# Mutating a minibinder against a Spiroplasma PTS EIIB domain

Our target was a PTS EIIB type-1 domain-containing protein from Spiroplasma: MAKIYIKYDNPEQIHNELNQLLGHADAKKATGKKGAKADQIDGYDIKLLRDIIDGLGGDANIKLLDNCATRLRVTVFDASLVDEPKLKTTKALGVKTAGTGVQVIYGPYISSLKPAIEKLWVNHN

Our starting point was this 86-residue minibinder: SEESEEEKRKLKRELKKLIQETIEIIKEFIKKYGKKTEELIQYLQVLLQLEEFIEDADEEDLKEILEEMKEIREEILELMEEIENQ

Co-folded model of the target and the binder:
């Protein structure tokens, strides 16, 4: 049984260009992962959520954790502790910093990702 | 209410048009400037995700996305200007 997705990988000019530009499919799949496993919160691997918190400088470095439609909007205590390379390993589409404000772009799935981060963060405090 | 559903449909239509227009502008710009446009690809990824997301979004989400689109478009235009001036 051939999967339709395999046909989609064939070189079709416009669709292939869009798929390459959509190299964020892993972030979408991460939010859609199945499994009520003990190592997950709201379908997200706890490792992923921990990596995000660590990239923001750790639990103690987060002062305010908010979001907008596509971005995590964080106020940190010490901006020098923010590890942008680590945040990019979490499939962030972009990281923007200004003073103690940090915006991590994850796309519209932030509405499910931010509460999951918050549950891990609050549960350790 | 029927008024709330009509407002949601109008908002979705307006937002879909805005997103699609912005996507096309970016795609044309990428074809013209090539490798210089790597940062624009990040915005294109966000816009493509938004285009898919708004199909089932509620009115509150649609309003938030419309407001963020203003910010996103300004950032995109600034980036395009920077690339053109390189």
């Amino acid at each position: 049984m051939a999967k339709i997705y395999i046909k989609y990988d064939n070189p079709e000019q416009i669709h292939n260009e869009l798929n390459q530009l959509l190299g964020h499919a892993d972030a979408k799949k991460a939010t859609g992962k199945k499994g009520a496993k003990a190592d997950q919160i709201d379908g997200y691997d706890i490792k992923l959520l921990r990596d995000i918190i660590d990239g923001l400088g750790g639990d103690a470095n987060i002062k305010l954790l908010d979001n907008c439609a596509t971005r995590l909007r964080v106020t940190v205590f010490d901006a020098s502790l923010v590890d942008e390379p680590k945040l990019k390993t979490t499939k962030a589409l972009g990281v923007k910093t200004a003073g103690t404000g940090v915006q991590v772009i994850y796309g519209p799935y932030i509405s499910s990702l931010k509460p999951a981060i918050e549950k891990l963060w609050v549960n350790h405090n | 209410s029927e008024e709330s559903e009509e407002e949601k449909r109008k908002l979705k239509r307006e937002l879909k048009k805005l997103i699609q227009e912005t996507i096309e502008i970016i795609k044309e710009f990428i074809k013209k400037y090539g490798k210089k446009t790597e940062e624009l690809i990040q915005y294109l990824q966000v816009l493509l995700q938004l285009e898919e997301f708004i199909e089932d979004a509620d009115e509150e989400d649609l309003k938030e996305i419309l407001e963020e689109m203003k910010e996103i478009r300004e950032e995109i235009l600034e980036l395009m200007e920077e690339i053109e001036n390189q």

The site on the target offered helical leucines at 18, 21 and 22, strands bearing Tyr5, Leu93, Ile105 and the basic Arg71, Arg73 and Lys96, and loops around Thr70 and Pro108. Every structure here was modeled, so take each effect on binding as a prediction, never a measurement.

Each mutant was built on, and compared with, the best design so far, which we will call the reference. The first reference was the starting binder, which could not be placed on the target with confidence.

## Ile41His + Leu50Glu

With Ile41His + Leu50Glu, both in helix 2, the binder was predicted to bind worse. Two hydrophobic side chains had become polar, but neither design had a reliable pose to show what that cost.

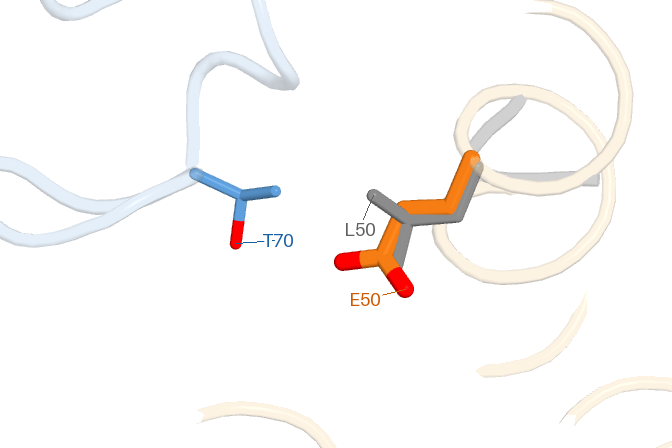
Leu50Glu near target Thr70, with the old binder laid onto the new pose; old side chains are gray, new ones orange and target residues blue. Throughout, dashed lines are the polar contacts of just the one model drawn; the text goes by what most predictions agree on, which may be fewer bonds.

## Gln49Ile + Phe53Leu

Gln49Ile + Phe53Leu was inferior by the score. Helix 2 gained a branched hydrocarbon and lost an aromatic ring, and its placement remained uncertain.

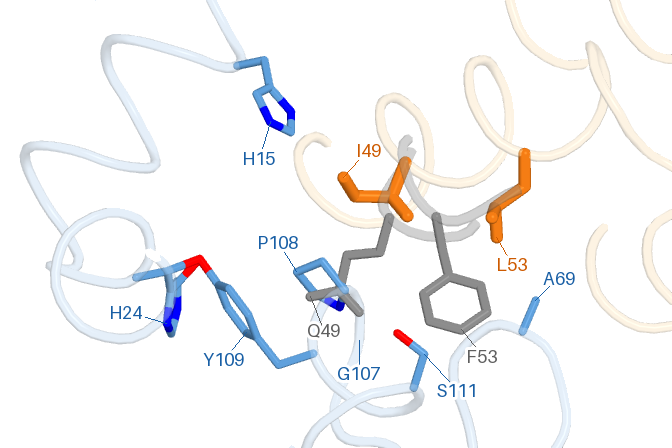
Gln49Ile + Phe53Leu, with target residues including Gly107, Pro108 and Tyr109.

## Lys27Met + Ile41Phe + Gln45Lys + Glu52Tyr

Lys27Met in helix 1, with Ile41Phe + Gln45Lys + Glu52Tyr in helix 2, left predicted binding about the same. The added hydrophobic bulk came with no convincing pose, and we kept the starting binder.

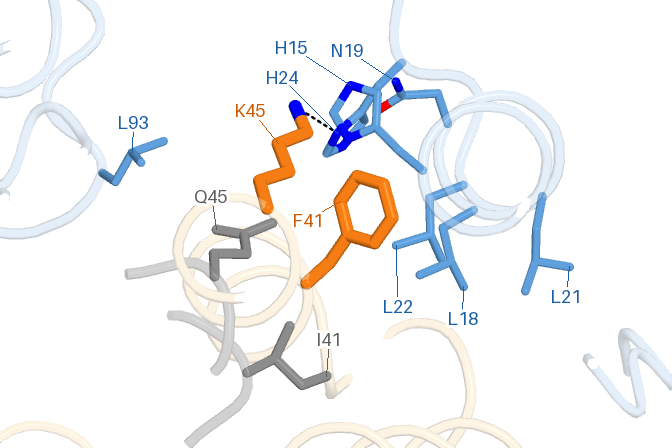
Gln45Lys + Ile41Phe, with target residues including Leu18, Leu21, Leu22 and Leu93.

## Leu50Glu + Phe53Met

For Leu50Glu + Phe53Met, the prediction was worse binding. Helix 2 again took a charge in place of leucine, this time also trading a ring for a flexible chain. There were no trustworthy contacts to interpret.

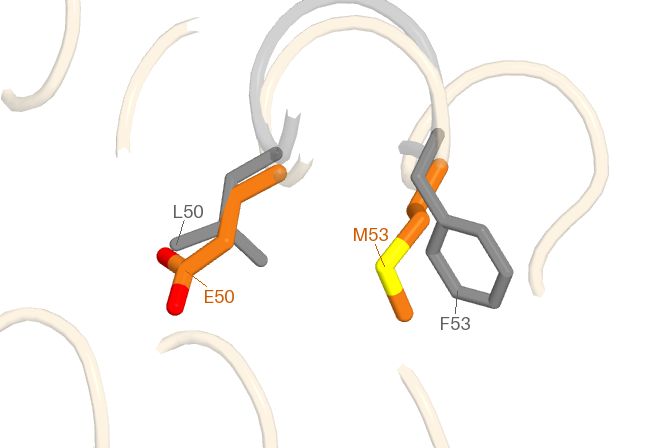
Leu50Glu + Phe53Met, with the old binder laid onto the new pose and no target residue close enough to draw.

## Lys31Arg + Glu64Asp

Lys31Arg + Glu64Asp, in helices 1 and 3, came out inferior by the score. Both mutations preserved charge, and without a dependable pose the drop went unexplained.

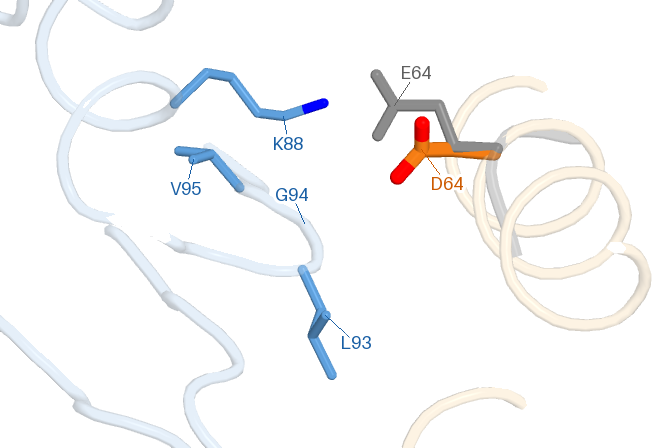
Glu64Asp near target Lys88, Leu93, Gly94 and Val95, with the old binder laid onto the new pose.

## Lys36Val + Gln49Met

The Lys36Val + Gln49Met mutant was predicted to bind worse. It made the binder's short strand and helix 2 greasier, yet still found no clear position on the target.

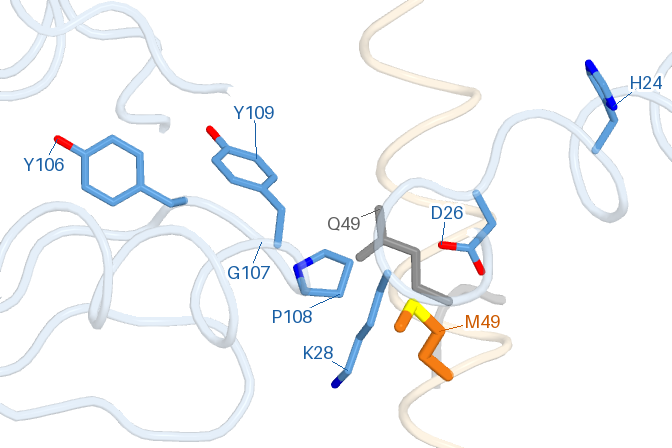
Gln49Met, with target residues including Tyr106, Pro108 and Tyr109.

## Lys31Tyr + Glu68Arg

Lys31Tyr + Glu68Arg scored as inferior. Helix 1 lost a positive charge and helix 3 had a negative one reversed, but the docking was too uncertain to suggest a cause.

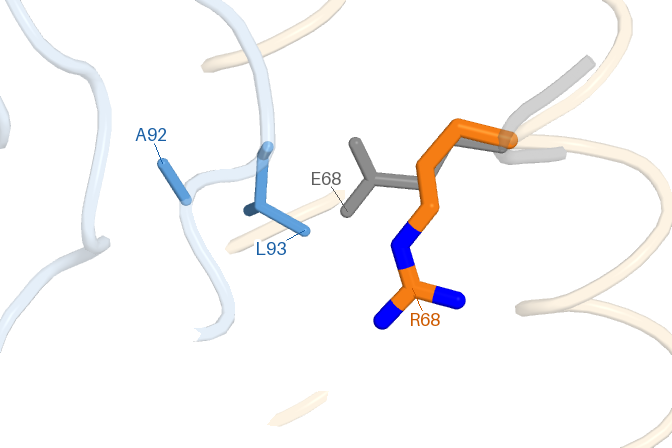
Glu68Arg near target Ala92 and Leu93, with the old binder laid onto the new pose.

## Gln45Glu + Val46Leu

Gln45Glu + Val46Leu, side by side in helix 2, was predicted to bind far better and became the reference. Now we had a confident pose. Binder Leu46 packed against target Thr70, Leu93 and Ile105, while Glu45 lay against target Leu93.

Leucine reaches farther than valine and suits a helix better, so it plausibly filled this largely hydrophobic patch. But the mutations arrived together, and we cannot divide the credit.

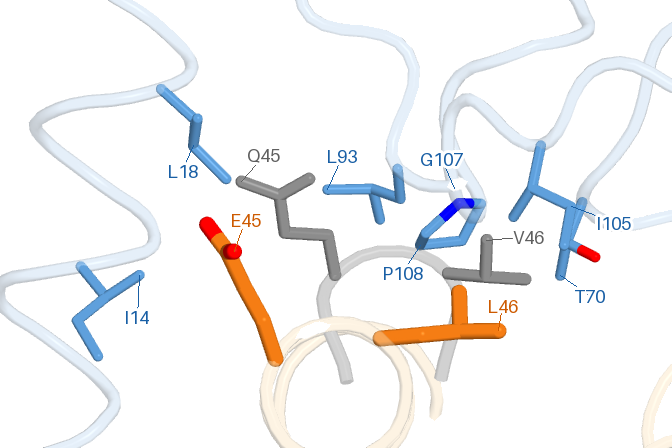
Val46Leu + Gln45Glu, with target residues including Thr70, Leu93 and Ile105.

## Glu45Val + Glu52Lys + Phe53His + Glu68Asn

Glu45Val + Glu52Lys + Phe53His + Glu68Asn was far inferior by the score, and the pose became unreliable. Consider what had been there. In helix 2, Glu45 had touched target Leu93, Glu52 had touched His15, and Phe53 had rested on Pro108 and Tyr109.

In helix 3, Glu68 had packed along the target's Cys68–Thr70 loop, hydrogen-bonding to the backbone of Ala69 and Thr70 and to the Thr70 side chain, and forming a salt bridge with Arg71. A shorter, neutral asparagine could hardly do all that, though any of these mutations may have hurt.

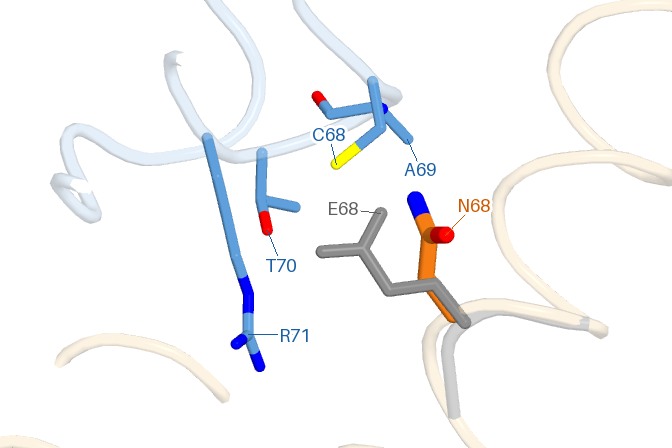
Glu68Asn laid onto the earlier pose, beside target Cys68, Ala69, Thr70 and Arg71.

## Leu48Asp + Phe53Met

With Leu48Asp + Phe53Met, predicted binding was far worse, and no firm pose survived. Binder Leu48 had only grazed target Ile14, but aspartate put a charge near that hydrocarbon and is a poor helix former. Methionine, meanwhile, lacked the flat ring that Phe53 had laid on target Pro108 and Tyr109. Either could account for the loss.

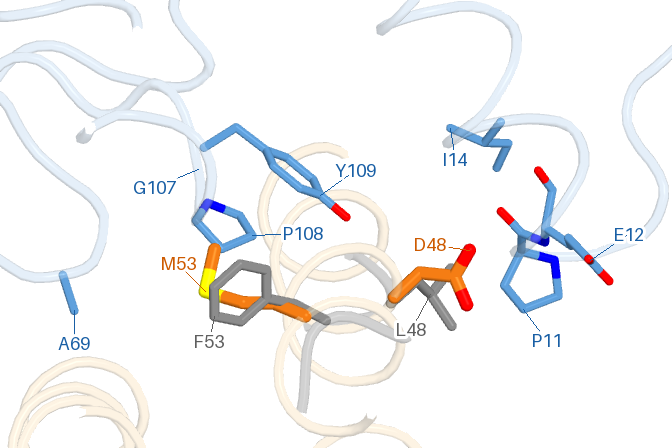
Phe53Met + Leu48Asp laid onto the earlier pose, with target residues including Ile14, Pro108 and Tyr109.

## Leu46Tyr + Glu68Gln

Leu46Tyr + Glu68Gln proved far inferior by the score and could not be docked confidently. Tyrosine may have been too bulky for leucine's place among target Thr70, Leu93 and Ile105. Glutamine kept glutamate's length, but lacked the charge for a salt bridge with target Arg71.

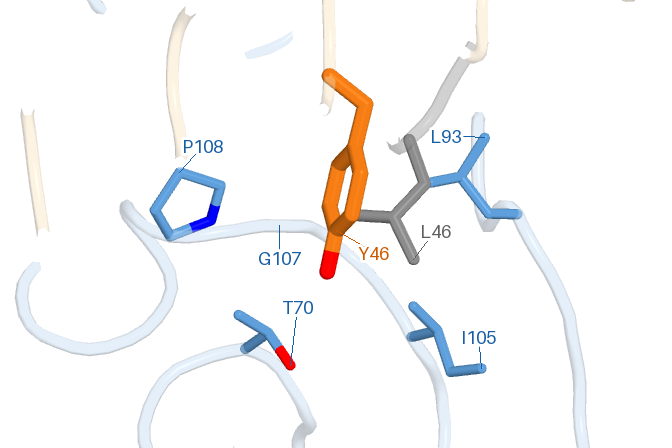
Leu46Tyr, with target residues including Thr70, Leu93 and Ile105.

## Leu46His + Glu52Ile + Phe53Glu + Glu64Pro

The Leu46His + Glu52Ile + Phe53Glu + Glu64Pro mutant was predicted to bind far worse, with no credible pose. Polar groups replaced the hydrophobic side chains at 46 and 53, and isoleucine replaced the glutamate touching target His15. Glu64 had merely brushed target Ala69, but proline there could have distorted helix 3.

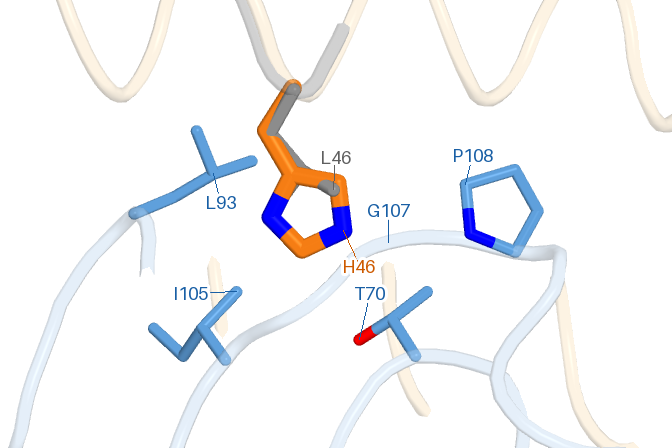
Leu46His laid onto the earlier pose, with target residues including Thr70, Leu93 and Ile105.

## Ile41Leu + Tyr43Arg + Glu81Gln + Ile83Leu

Ile41Leu + Tyr43Arg + Glu81Gln + Ile83Leu was far superior by the score and took over as the reference. The pose shifted. In helix 2, Ile41 had made no lasting contact, whereas Leu41 packed on target Leu18 and Leu21. Elsewhere, binder Gln42 gained packing on target Leu22, and Glu75 a salt bridge with Lys96. Positions 81 and 83, in helix 3, had no steady contact before or after.

Notice position 43. Tyrosine had hydrogen-bonded to target Lys96, while arginine sat near the like charge of Arg71. The new packing and salt bridge may have outweighed that apparent penalty.

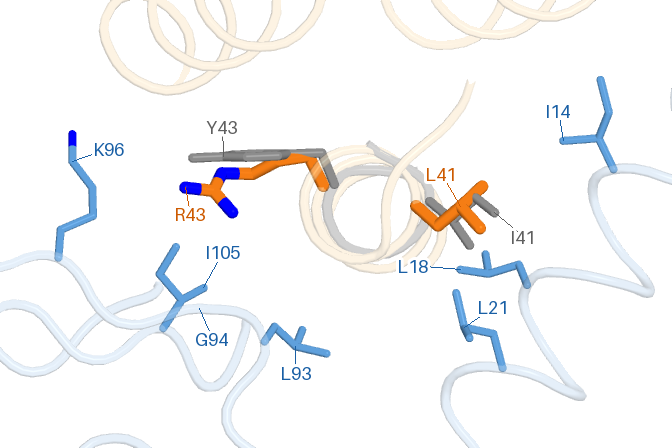
Tyr43Arg + Ile41Leu, with the old binder laid onto the new pose and target residues including Leu18, Leu21 and Lys96.

## Leu41Ile + Leu50Gly + Glu68Ala + Glu75Asp

For Leu41Ile + Leu50Gly + Glu68Ala + Glu75Asp, we got a prediction of far worse binding, in a different pose. Ile41 only skimmed target Leu22, and glycine gave up Leu50's packing on target Thr70 and Pro108. Ala68 lost the hydrogen bonds and salt bridge, retaining just a glancing touch on target Leu93.

Asp75 lost Glu75's salt bridges with target Arg71 and Lys96. It had the same charge, so shorter reach may have mattered, or the changed pose may simply have carried it away.

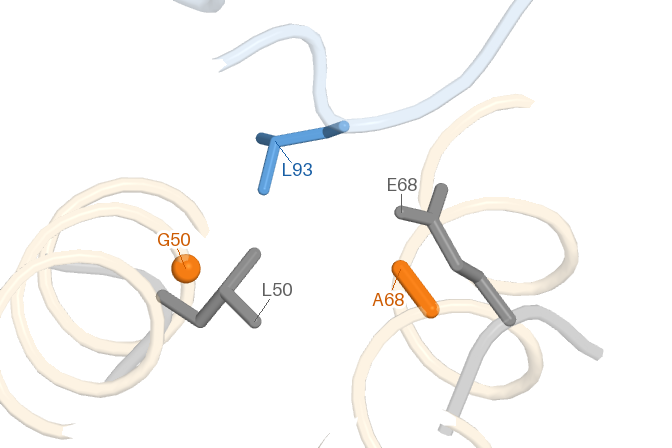
Glu68Ala + Leu50Gly near target Leu93, with the old binder laid onto the new pose.

## Leu41Gly + Arg43Glu

Leu41Gly + Arg43Glu ranked far inferior by the score. Glu43 did exchange the like-charge encounter for a salt bridge with target Lys96. As the pose shifted, binder Glu38 also paired with target Lys88, Gln42 hydrogen-bonded to the Leu93 backbone, and Leu48 packed on Tyr8.

But Gly41 lost the packing on target Leu18 and Leu21, and Gln42 left Leu22. The likely lesson was that new polar contacts could not make up for the lost hydrophobic ones, especially with glycine loosening the helix.

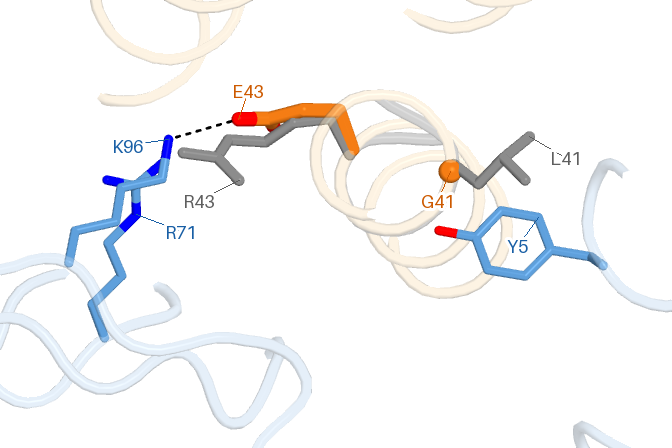
Arg43Glu + Leu41Gly near target Tyr5, Arg71 and Lys96, with the old binder laid onto the new pose.

## Lys16Arg + Lys36Ala + Gln42Met + Lys63Arg

Lys16Arg + Lys36Ala + Gln42Met + Lys63Arg was predicted to bind better, and we carried it forward. Positions 16 and 63, in helices 1 and 3, stayed clear of steady contact. Gln42 had packed on target Leu22 and Leu93; Met42 packed on Leu21 and Leu93, a natural setting for a nonpolar chain, although Leu41 lost touch with Leu18.

Now look at the binder's strand. Lys36 had scarcely reached target Tyr8, but Ala36 made a backbone-to-backbone hydrogen bond with Ile6. Binder Gly34 and Glu38 did likewise with target Tyr8 and Ile4, and Thr37 packed on Tyr5. This amounted to strand pairing, which a small side chain at 36 may have eased, though no mutant tested that alone.

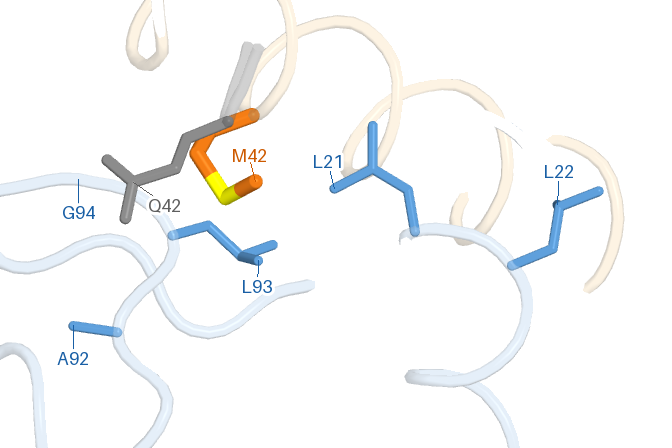
Gln42Met, with target residues including Leu21, Leu22 and Leu93.

## Lys35Asp + Ala36Arg + Glu38Asp + Glu68Tyr

Lys35Asp + Ala36Arg + Glu38Asp + Glu68Tyr was predicted to bind far worse, and confidence in the pose vanished. Lys35 had lightly touched target residues 6 to 8, while Ala36 and Glu38 had paired with Ile6 and Ile4. Backbone bonds need no particular side chain, but the new ones may have disturbed the strand's fit. Tyrosine at 68 also removed the carboxylate that had engaged the target's loop and Arg71.

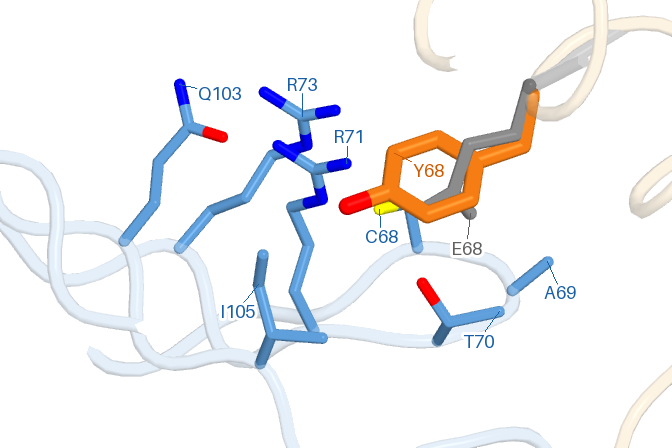
Glu68Tyr laid onto the earlier pose, with target residues including Ala69, Thr70 and Arg71.

## What this target wants

The best design combined Gln45Glu + Val46Leu, then Ile41Leu + Tyr43Arg + Glu81Gln + Ile83Leu, then Lys16Arg + Lys36Ala + Gln42Met + Lys63Arg. It had a confident interface and was predicted to bind far better than the start.

Here is its sequence: SEESEEEKRKLKRELRKLIQETIEIIKEFIKKYGKATEELLMRLELLLQLEEFIEDADEEDLREILEEMKEIREEILELMQELENQ

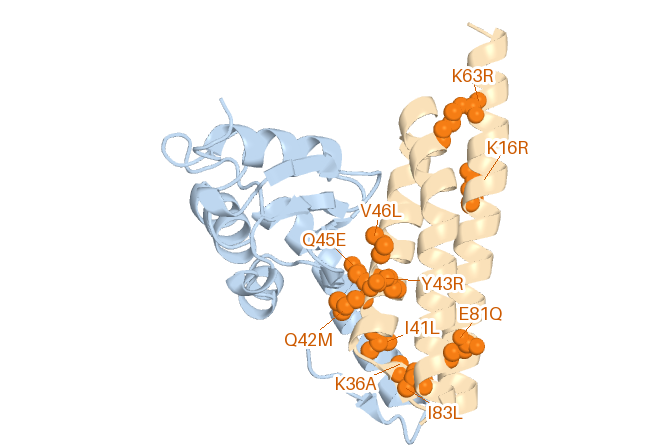
The final complex, with the target pale blue, the binder pale orange and side chains that differ from the start as orange spheres.

So what did the predictions favor? Bear in mind that every mutant changed several residues, so these preferences are inferences.

First, they favored a hydrophobic face on helix 2. Leu46 sat among target Thr70, Leu93 and Ile105, with Glu45 also against Leu93. Binder Leu41, Met42, Leu44 and Leu48 covered target Leu18, Leu21 and Leu22, while Leu50 and the Phe53 ring met Pro108.

Second, they favored glutamates on helix 3. Glu68 held the target's Ala69–Thr70 loop and Arg71, and every mutant replacing it fared worse. Glu71 paired with target Arg71 and Arg73, Glu75 with Arg71 and Lys96, and Glu82 with Lys3.

Third, they favored backbone pairing of binder residues 34 to 38 along target Ile4 to Tyr8, with a small alanine at 36. Binder Thr37, Leu83 and Gln86 gathered around target Tyr5.

The predictions argued against tyrosine or histidine at 46, glycine at 41 or 50, a charge at 48 or 50, losing phenylalanine at 53, and giving up hydrophobic packing in exchange for extra salt bridges.